User: The site on Endonuclease VII is mostly loop, mixing greasy side chains with exposed backbone and an aspartate. How can a nanobody cover the nonpolar parts while satisfying the polar ones?

Target: MTPTLCKCGCGKEAVSKHKGRRQAVYASRECYDRRRVKSGPRCGHDPRWHRSQKCGLCSRARRFARLYGIDPEKVLALPNPVFCLICGADFDLDHPPCLDHDHGTKRLRGWLCNRCNAGIAMFDDEPDRLMNAAEYVARSHWGTKTEVPGDTVVSPVELRRWLSVRA

Starting nanobody: EVQLQASGGGLVQAGGSLRLSCAASRSLSDFYRLGWYRQAPGKQRELVASILLGRSTYYPDSVKGRFAISRDNAENTVYLQMNSLKPEDTAVYYCNTSLTPTEQFWGQGTQVTVSS

Predicted structure:
């Protein structure tokens, strides 16, 4: 009776081109491709997170919300994460964001890469300990031990004696 | 409202060097991140250098050791020094700033073409 119309909504009659299909679905390969693109993820996240019908960022956010008992709508309402807030590297499918939160208060802190998120966790998320670590790296506690007062060069034997006494 | 003016692109032979500049309409210390991106035909835009909070730099492995980001706060200008250029570095280069972690601004692109 009525011809089957293309699923893409173009108004053209669908054409049966595939063996094993009971009904034609699309008028052309272009119509199929066009509909597939239009039926991708409907979120507002950057297309780099989209694979076919799924948004990887939405999936990660929902998984995070379930794991920590946070309202998924609050996590999904966070701004689109672009880069790690500690190291400044861009996120992508190979370097996805981790959502960080304060374990005590459950407040969301932001998006970090896996390495930075694990790094702060190694210091128990303690700001003072992180500051001590940064100071340690920035200053050589032993740098002045290779410089001697005045203009005298310390012999290798004398230097080893210095180090062994302080050990 | 941030105005960014990128310049310094051009044609260069492989192995050569080029320095890109990006003048900002406001103090560079206002920005959470300053960065350079590039986009080759048919590819997604990718970050090639950034400065976070005015102190830490980041480079992807593809350019690490060859590219260097820097800034001149007095001139409100961000630079990208590109050394040992390869044909694969051919792209349109964009400067980018983030006033907050979510509020980004983009400059006009400048073409860099590396011939073999």
């Amino acid at each position: 009776m009525t011809p089957t119309l293309c699923k893409c909504g173009c108004g053209k009659e669908a054409v049966s081109k595939h063996k094993g299909r009971r009904q034609a679905v699309y008028a052309s390969r272009e119509c199929y491709d066009r509909r597939r693109v239009k039926s991708g993820p409907r979120c507002g996240h950057d297309p780099r997170w989209h694979r076919s019908q799924k948004c990887g960022l939405c999936s990660r956010a929902r998984r995070f919300a379930r794991l920590y008992g946070i309202d998924p709508e609050k996590v999904l309402a966070l701004p689109n994460p672009v880069f790690c807030l500690i190291c400044g590297a861009d996120f992508d499918l190979d370097h996805p964001p981790c959502l960080d939160h304060d374990h005590g208060t459950k407040r969301l802190r932001g998006w970090l890469c896996n390495r930075c998120n694990a790094g702060i966790a190694m210091f128990d998320d303690e700001p003072d300990r992180l500051m001590n670590a940064a100071e340690y790296v920035a200053r050589s506690h032993w740098g002045t031990k290779t410089e001697v007062p005045g203009d005298t060069v310390v012999s290798p034997v004398e230097l080893r004696r210095w180090l062994s006494v302080r050990a | 409202e941030v105005q960014l003016q990128a310049s310094g692109g051009g044609l260069v032979q492989a192995g050569g060097s080029l320095r890109l500049s990006c003048a900002a309409s406001r103090s560079l210390s206002d920005f959470y991140r300053l960065g350079w991106y590039r986009q080759a035909p048919g590819k997604q835009r990718e970050l090639v250098a950034s400065i976070l909070l005015g102190r830490s730099t980041y480079y992807p492995d593809s350019v690490k050791g060859r590219f260097a980001i820097s800034r001149d706060n007095a001139e409100n200008t961000v630079y990208l020094q590109m050394n040992s250029l390869k044909p694969e570095d051919t792209a349109v280069y964009y400067c980018n700033t983030s006033l907050t972690p979510t509020e980004q601004f983009w400059g006009q692109g400048t073409q860099v073409t590396v011939s073999s």

Model: It needs nonpolar packing alongside well-placed hydrogen-bond partners. Numbering is sequential along each chain, and the site spans target P79 to D90, with W111 on a nearby strand. All structures and binding effects here come from computation, not measurement.

User: What does Y58F do in CDR2?

Model: Predicted affinity is essentially unchanged, so the starting sequence remains the working design. Both rings rest on target A89, suggesting the hydroxyl adds little.

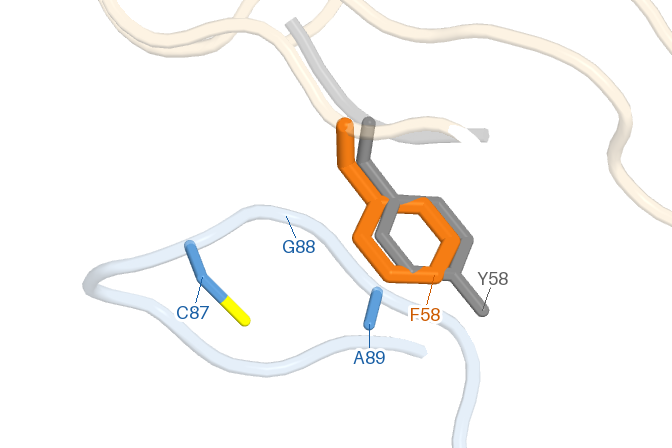
Y58F beside target G88 and A89, with the old side chain gray, the new one orange and target residues blue. Throughout, dashed lines are the polar contacts of just the one model drawn; some don't hold up in repeat predictions, and the text doesn't count them.

User: And R33G in CDR1?

Model: It is predicted to be severely damaging and is dropped. R33 lies against target F83 and G88, hydrogen-bonds to the G88 backbone and forms a salt bridge with D90. Glycine has no side chain for these jobs, and the variant has no reliable pose.

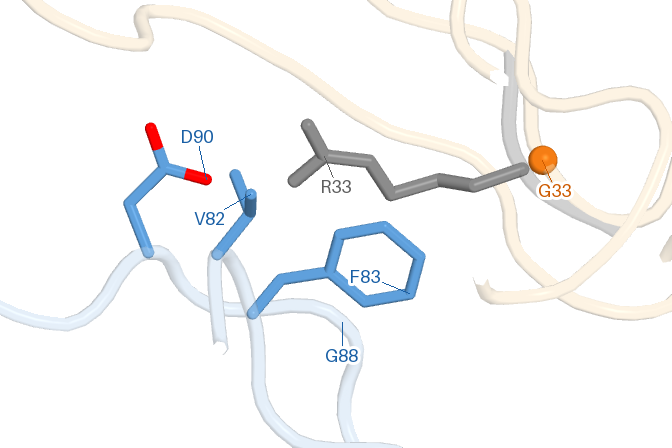
R33G overlaid on the earlier pose, near target F83, G88 and D90.

User: What about R33Y with S98Y and T102P in CDR3?

Model: This trial is far inferior by the score and is discarded. Tyrosine cannot form the salt bridge to target D90, and the other mutations alter residues touching target F83 and P79. Without a dependable pose, the blame cannot be divided.

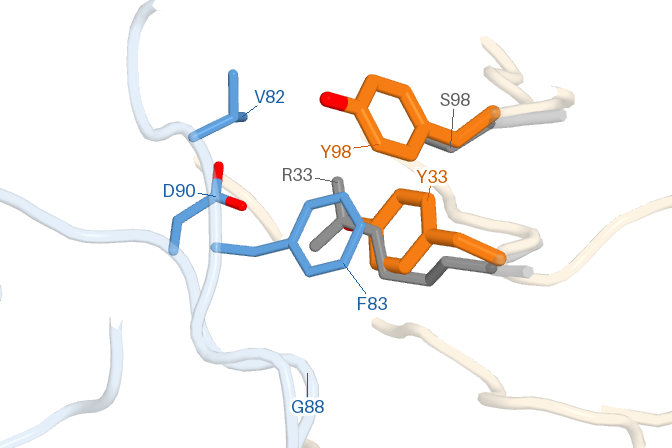
R33Y and S98Y overlaid on the earlier pose, near target F83 and D90.

User: How do S56T, Y58L and S98D fare?

Model: They are expected to reduce affinity, so none stays. In CDR2, T56 grazes target C87 instead of I86, and L58 still meets A89. Binder R33 loses its packing on target G88. D98 puts a charge against target F83, a plausible cost that this trial does not isolate.

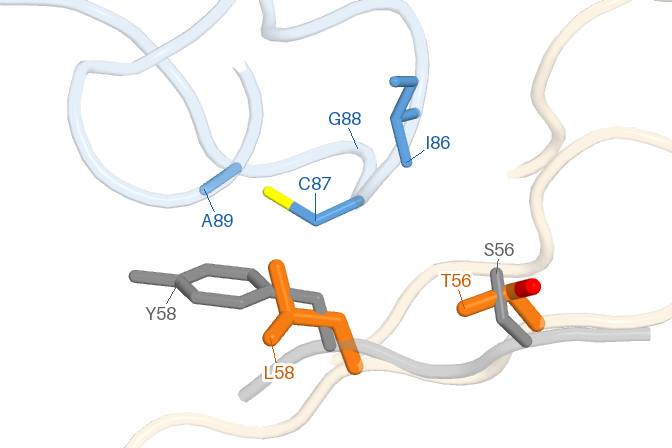
Y58L and S56T beside target I86, C87 and A89.

User: What happens with P101N in CDR3?

Model: It is predicted to be advantageous and enters the working design. Proline only leaned on target L85. Asparagine keeps that contact, adds packing on F83 and hydrogen-bonds to the backbones of V82 and F83. Removing proline frees a backbone NH and loosens the loop, which may help.

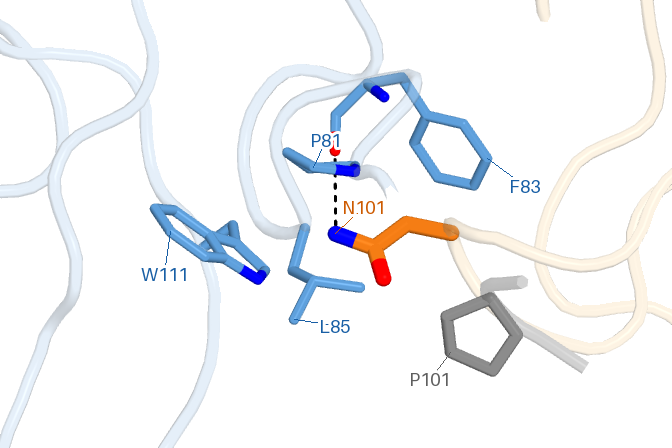
P101N near target F83, L85 and W111.

User: And T102F next door?

Model: This mutation is expected to enhance affinity and is carried forward. Threonine reached target P79 and N80, while phenylalanine also covers P81, V82, F83, L85 and W111. Binder N101 gives up its new hydrogen bonds and its F83 packing, so burying the ring apparently outweighs them.

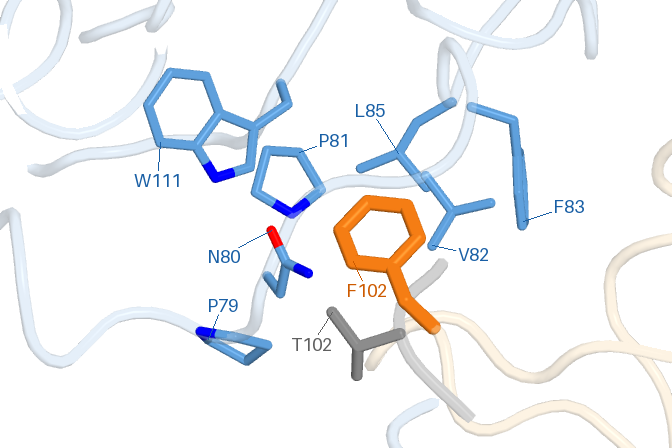
T102F among target P79 to F83, L85 and W111, with the old binder overlaid on the new pose.

User: What does N101M do?

Model: A large reduction in affinity is expected, so N101 stays. Asparagine only brushes target P79, whereas methionine settles on L85 and W111. The pose shifts, and although binder Q104 gains target V82, binder F102 loses V82, F83 and L85. Methionine seems to compete for the ring's patch.

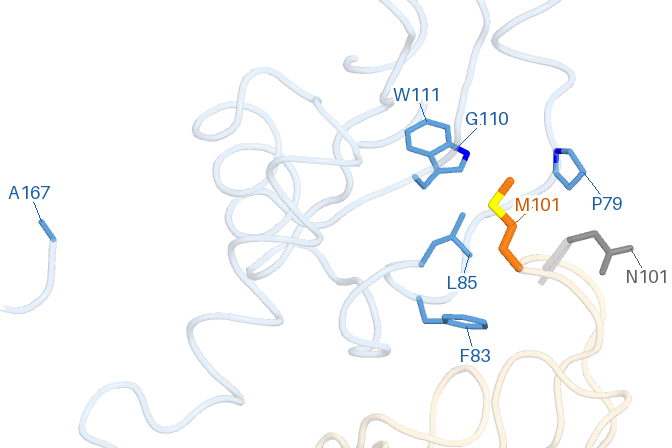
N101M near target P79, L85 and W111.

User: How does Y58F behave in this background?

Model: It is predicted to be tolerated, without a gain, so Y58 remains. Either ring again sits on target A89.

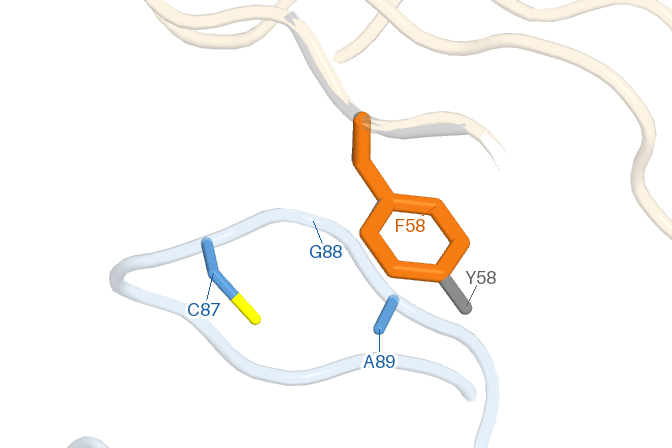
Y58F beside target A89, with the old binder overlaid on the new pose.

User: What about F31L, R33K and L52F?

Model: Together they are predicted to be highly damaging and are left out. F31 in CDR1 has no steady target contact, while L52 in CDR2 covers target F83 and I86 to G88. Phenylalanine might crowd that stretch, and lysine keeps the charge but lacks arginine's spread of hydrogen-bond donors. No trustworthy pose emerges to test either idea.

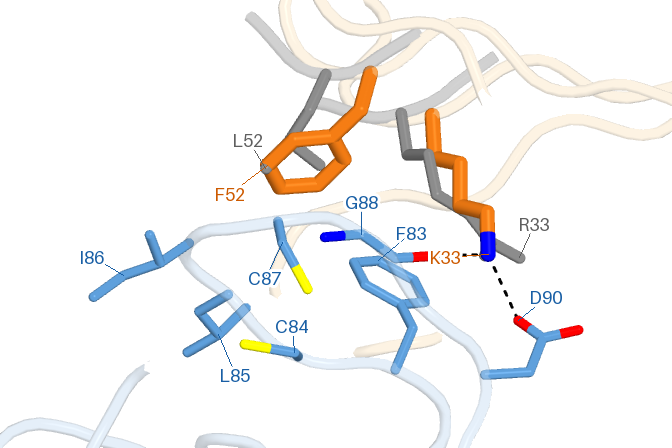
L52F and R33K near target F83 to G88 and D90.

User: And S98M alone?

Model: By the score it is inferior, so serine stays. Methionine keeps the contact with target F83 and adds V82. The contacts do not explain the loss, though space may be tight.

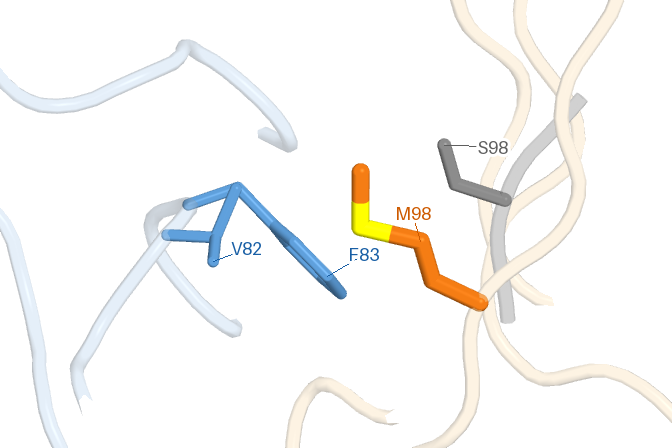
S98M beside target V82 and F83.

User: What comes of R55G, S98A and N101S?

Model: Affinity is expected to fall, and the set is dropped. Position 55 in CDR2 has no steady target contact either way, and A98 still meets target F83. S101 gains F83 packing and a backbone hydrogen bond with target V82, while binder L52 loses F83. No single cause stands out.

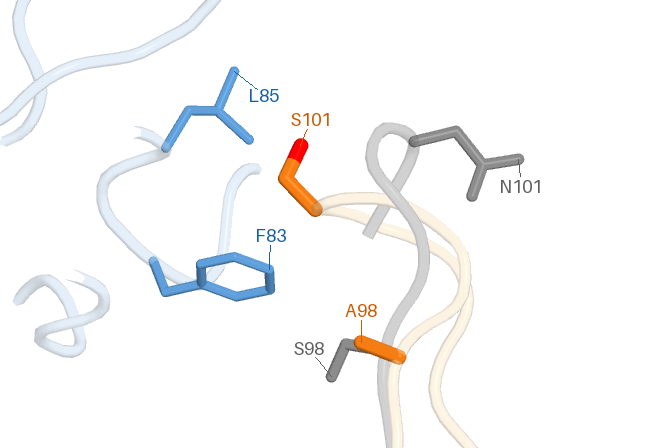
N101S and S98A near target F83 and L85, with the old binder overlaid on the new pose.

User: How about Y32N, R33I and R55H?

Model: The combination is far inferior by the score and is not kept. Y32 in CDR1 rests on target F83 and L85 and hydrogen-bonds to the L85 backbone. Asparagine lacks its ring, and isoleucine lacks the charge that pairs R33 with target D90. Either loss could explain why the pose becomes uncertain.

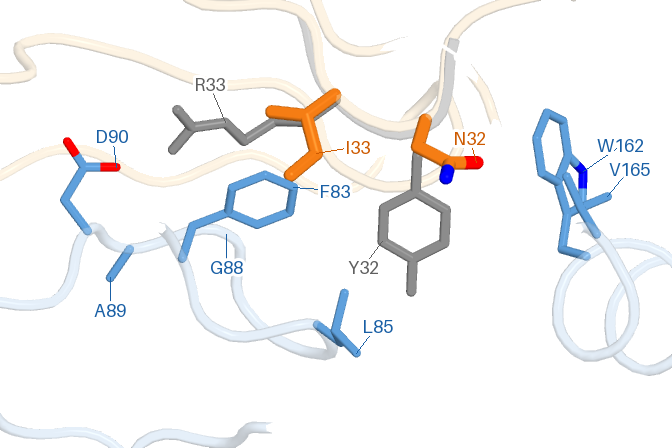
R33I and Y32N overlaid on the earlier pose, near target F83, L85 and D90.

User: What does L52V do?

Model: It is predicted to be neutral, leaving the working design as it is. Leucine presses on target F83 and I86 to G88, while the shorter valine only skims L85 to G88. Close packing here appears dispensable.

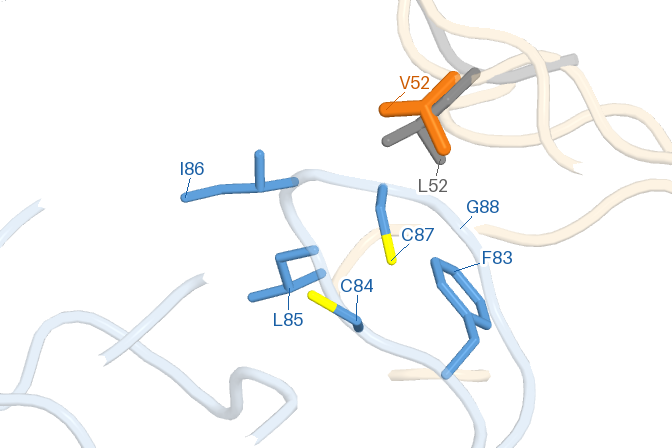
L52V beside target F83 to G88.

User: And Y32L, S98L and L99I?

Model: These are expected to reduce affinity sharply and are discarded. L32 lacks the ring and hydroxyl that Y32 offers target F83 and L85. L98 adds bulk by F83, which binder L99 only grazes. With no convincing pose, individual effects remain unclear.

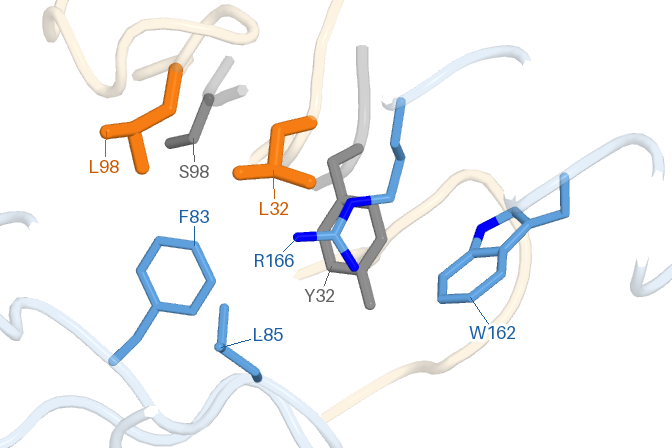
Y32L and S98L near target F83 and L85.

User: What about L52V, S98A and T100E?

Model: This trial is superior by the score, and all three join the working design. V52 skims target C84 to G88, A98 keeps the F83 contact, and E100 in CDR3 brushes L85 as threonine did. The contacts offer no clear reason for the gain. L52V alone was neutral, and neither of the others is isolated.

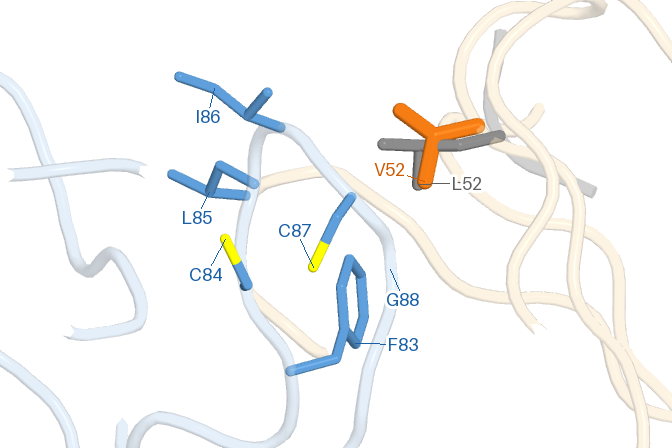
L52V alongside target F83 to G88.

User: What does R33Y do by itself?

Model: The prediction is severe damage, so R33 stays. No credible pose remains. Even a large, hydrogen-bonding side chain apparently cannot replace arginine's pairing with target D90 and the G88 backbone.

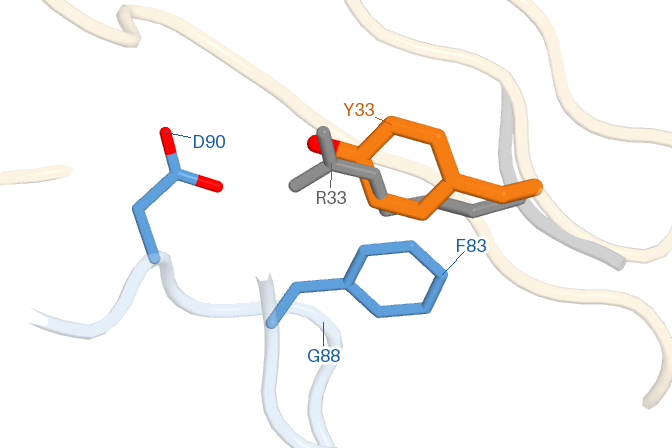
R33Y overlaid on the earlier pose, near target F83, G88 and D90.

User: And F102K?

Model: Lysine is expected to reduce affinity and is not adopted. The ring covers target P79 to F83, L85 and W111, while lysine just grazes P79. A charged tip probably suits this largely nonpolar patch poorly.

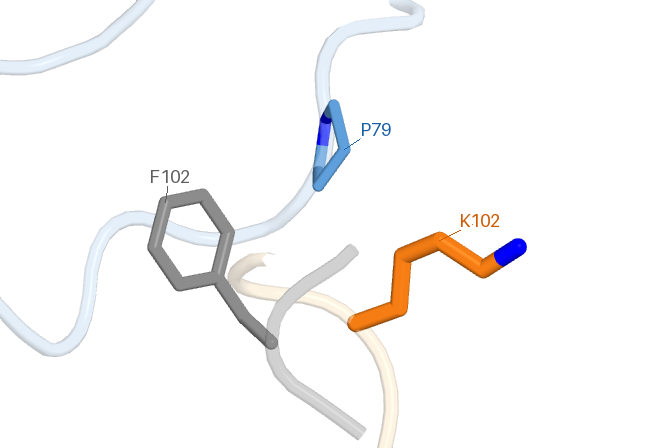
F102K near target P79, with the old binder overlaid on the new pose.

User: Which design comes out best overall?

Model: The one carrying L52V, S98A, T100E, P101N and T102F. It is far superior to the start by the score, with a confidently predicted interface.

Final nanobody: EVQLQASGGGLVQAGGSLRLSCAASRSLSDFYRLGWYRQAPGKQRELVASIVLGRSTYYPDSVKGRFAISRDNAENTVYLQMNSLKPEDTAVYYCNTALENFEQFWGQGTQVTVSS

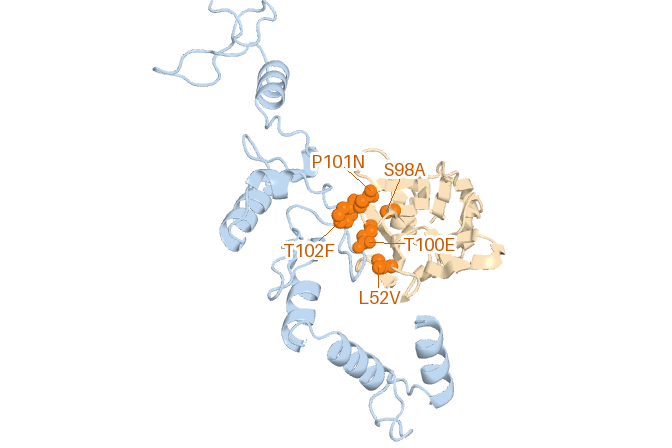
The final complex, with the target pale blue, the binder pale orange and side chains that differ from the start as orange spheres.

User: What does this target want from a binder?

Model: The predictions favor a polar anchor beside aromatic packing. Arginine at binder position 33 pairs with target D90 and the G88 backbone. Around it, binder Y37 hydrogen-bonds to D90, S50 and S56 to the target backbone, and L47 packs on A89 and D90, though these roles are not tested singly. Phenylalanine at binder position 102 covers the patch from target P79 to L85 and W111. Binder Y32 also appears worth keeping against F83 and L85, although it is only replaced in combinations.

Elsewhere on the binder, the predictions favor a small residue at 98 and asparagine over proline or methionine at 101. Position 58 accepts tyrosine or phenylalanine, and 52 accepts leucine or valine. They argue against replacing R33, putting lysine at 102, adding bulk at 98, or giving 101 a long greasy side chain that displaces F102.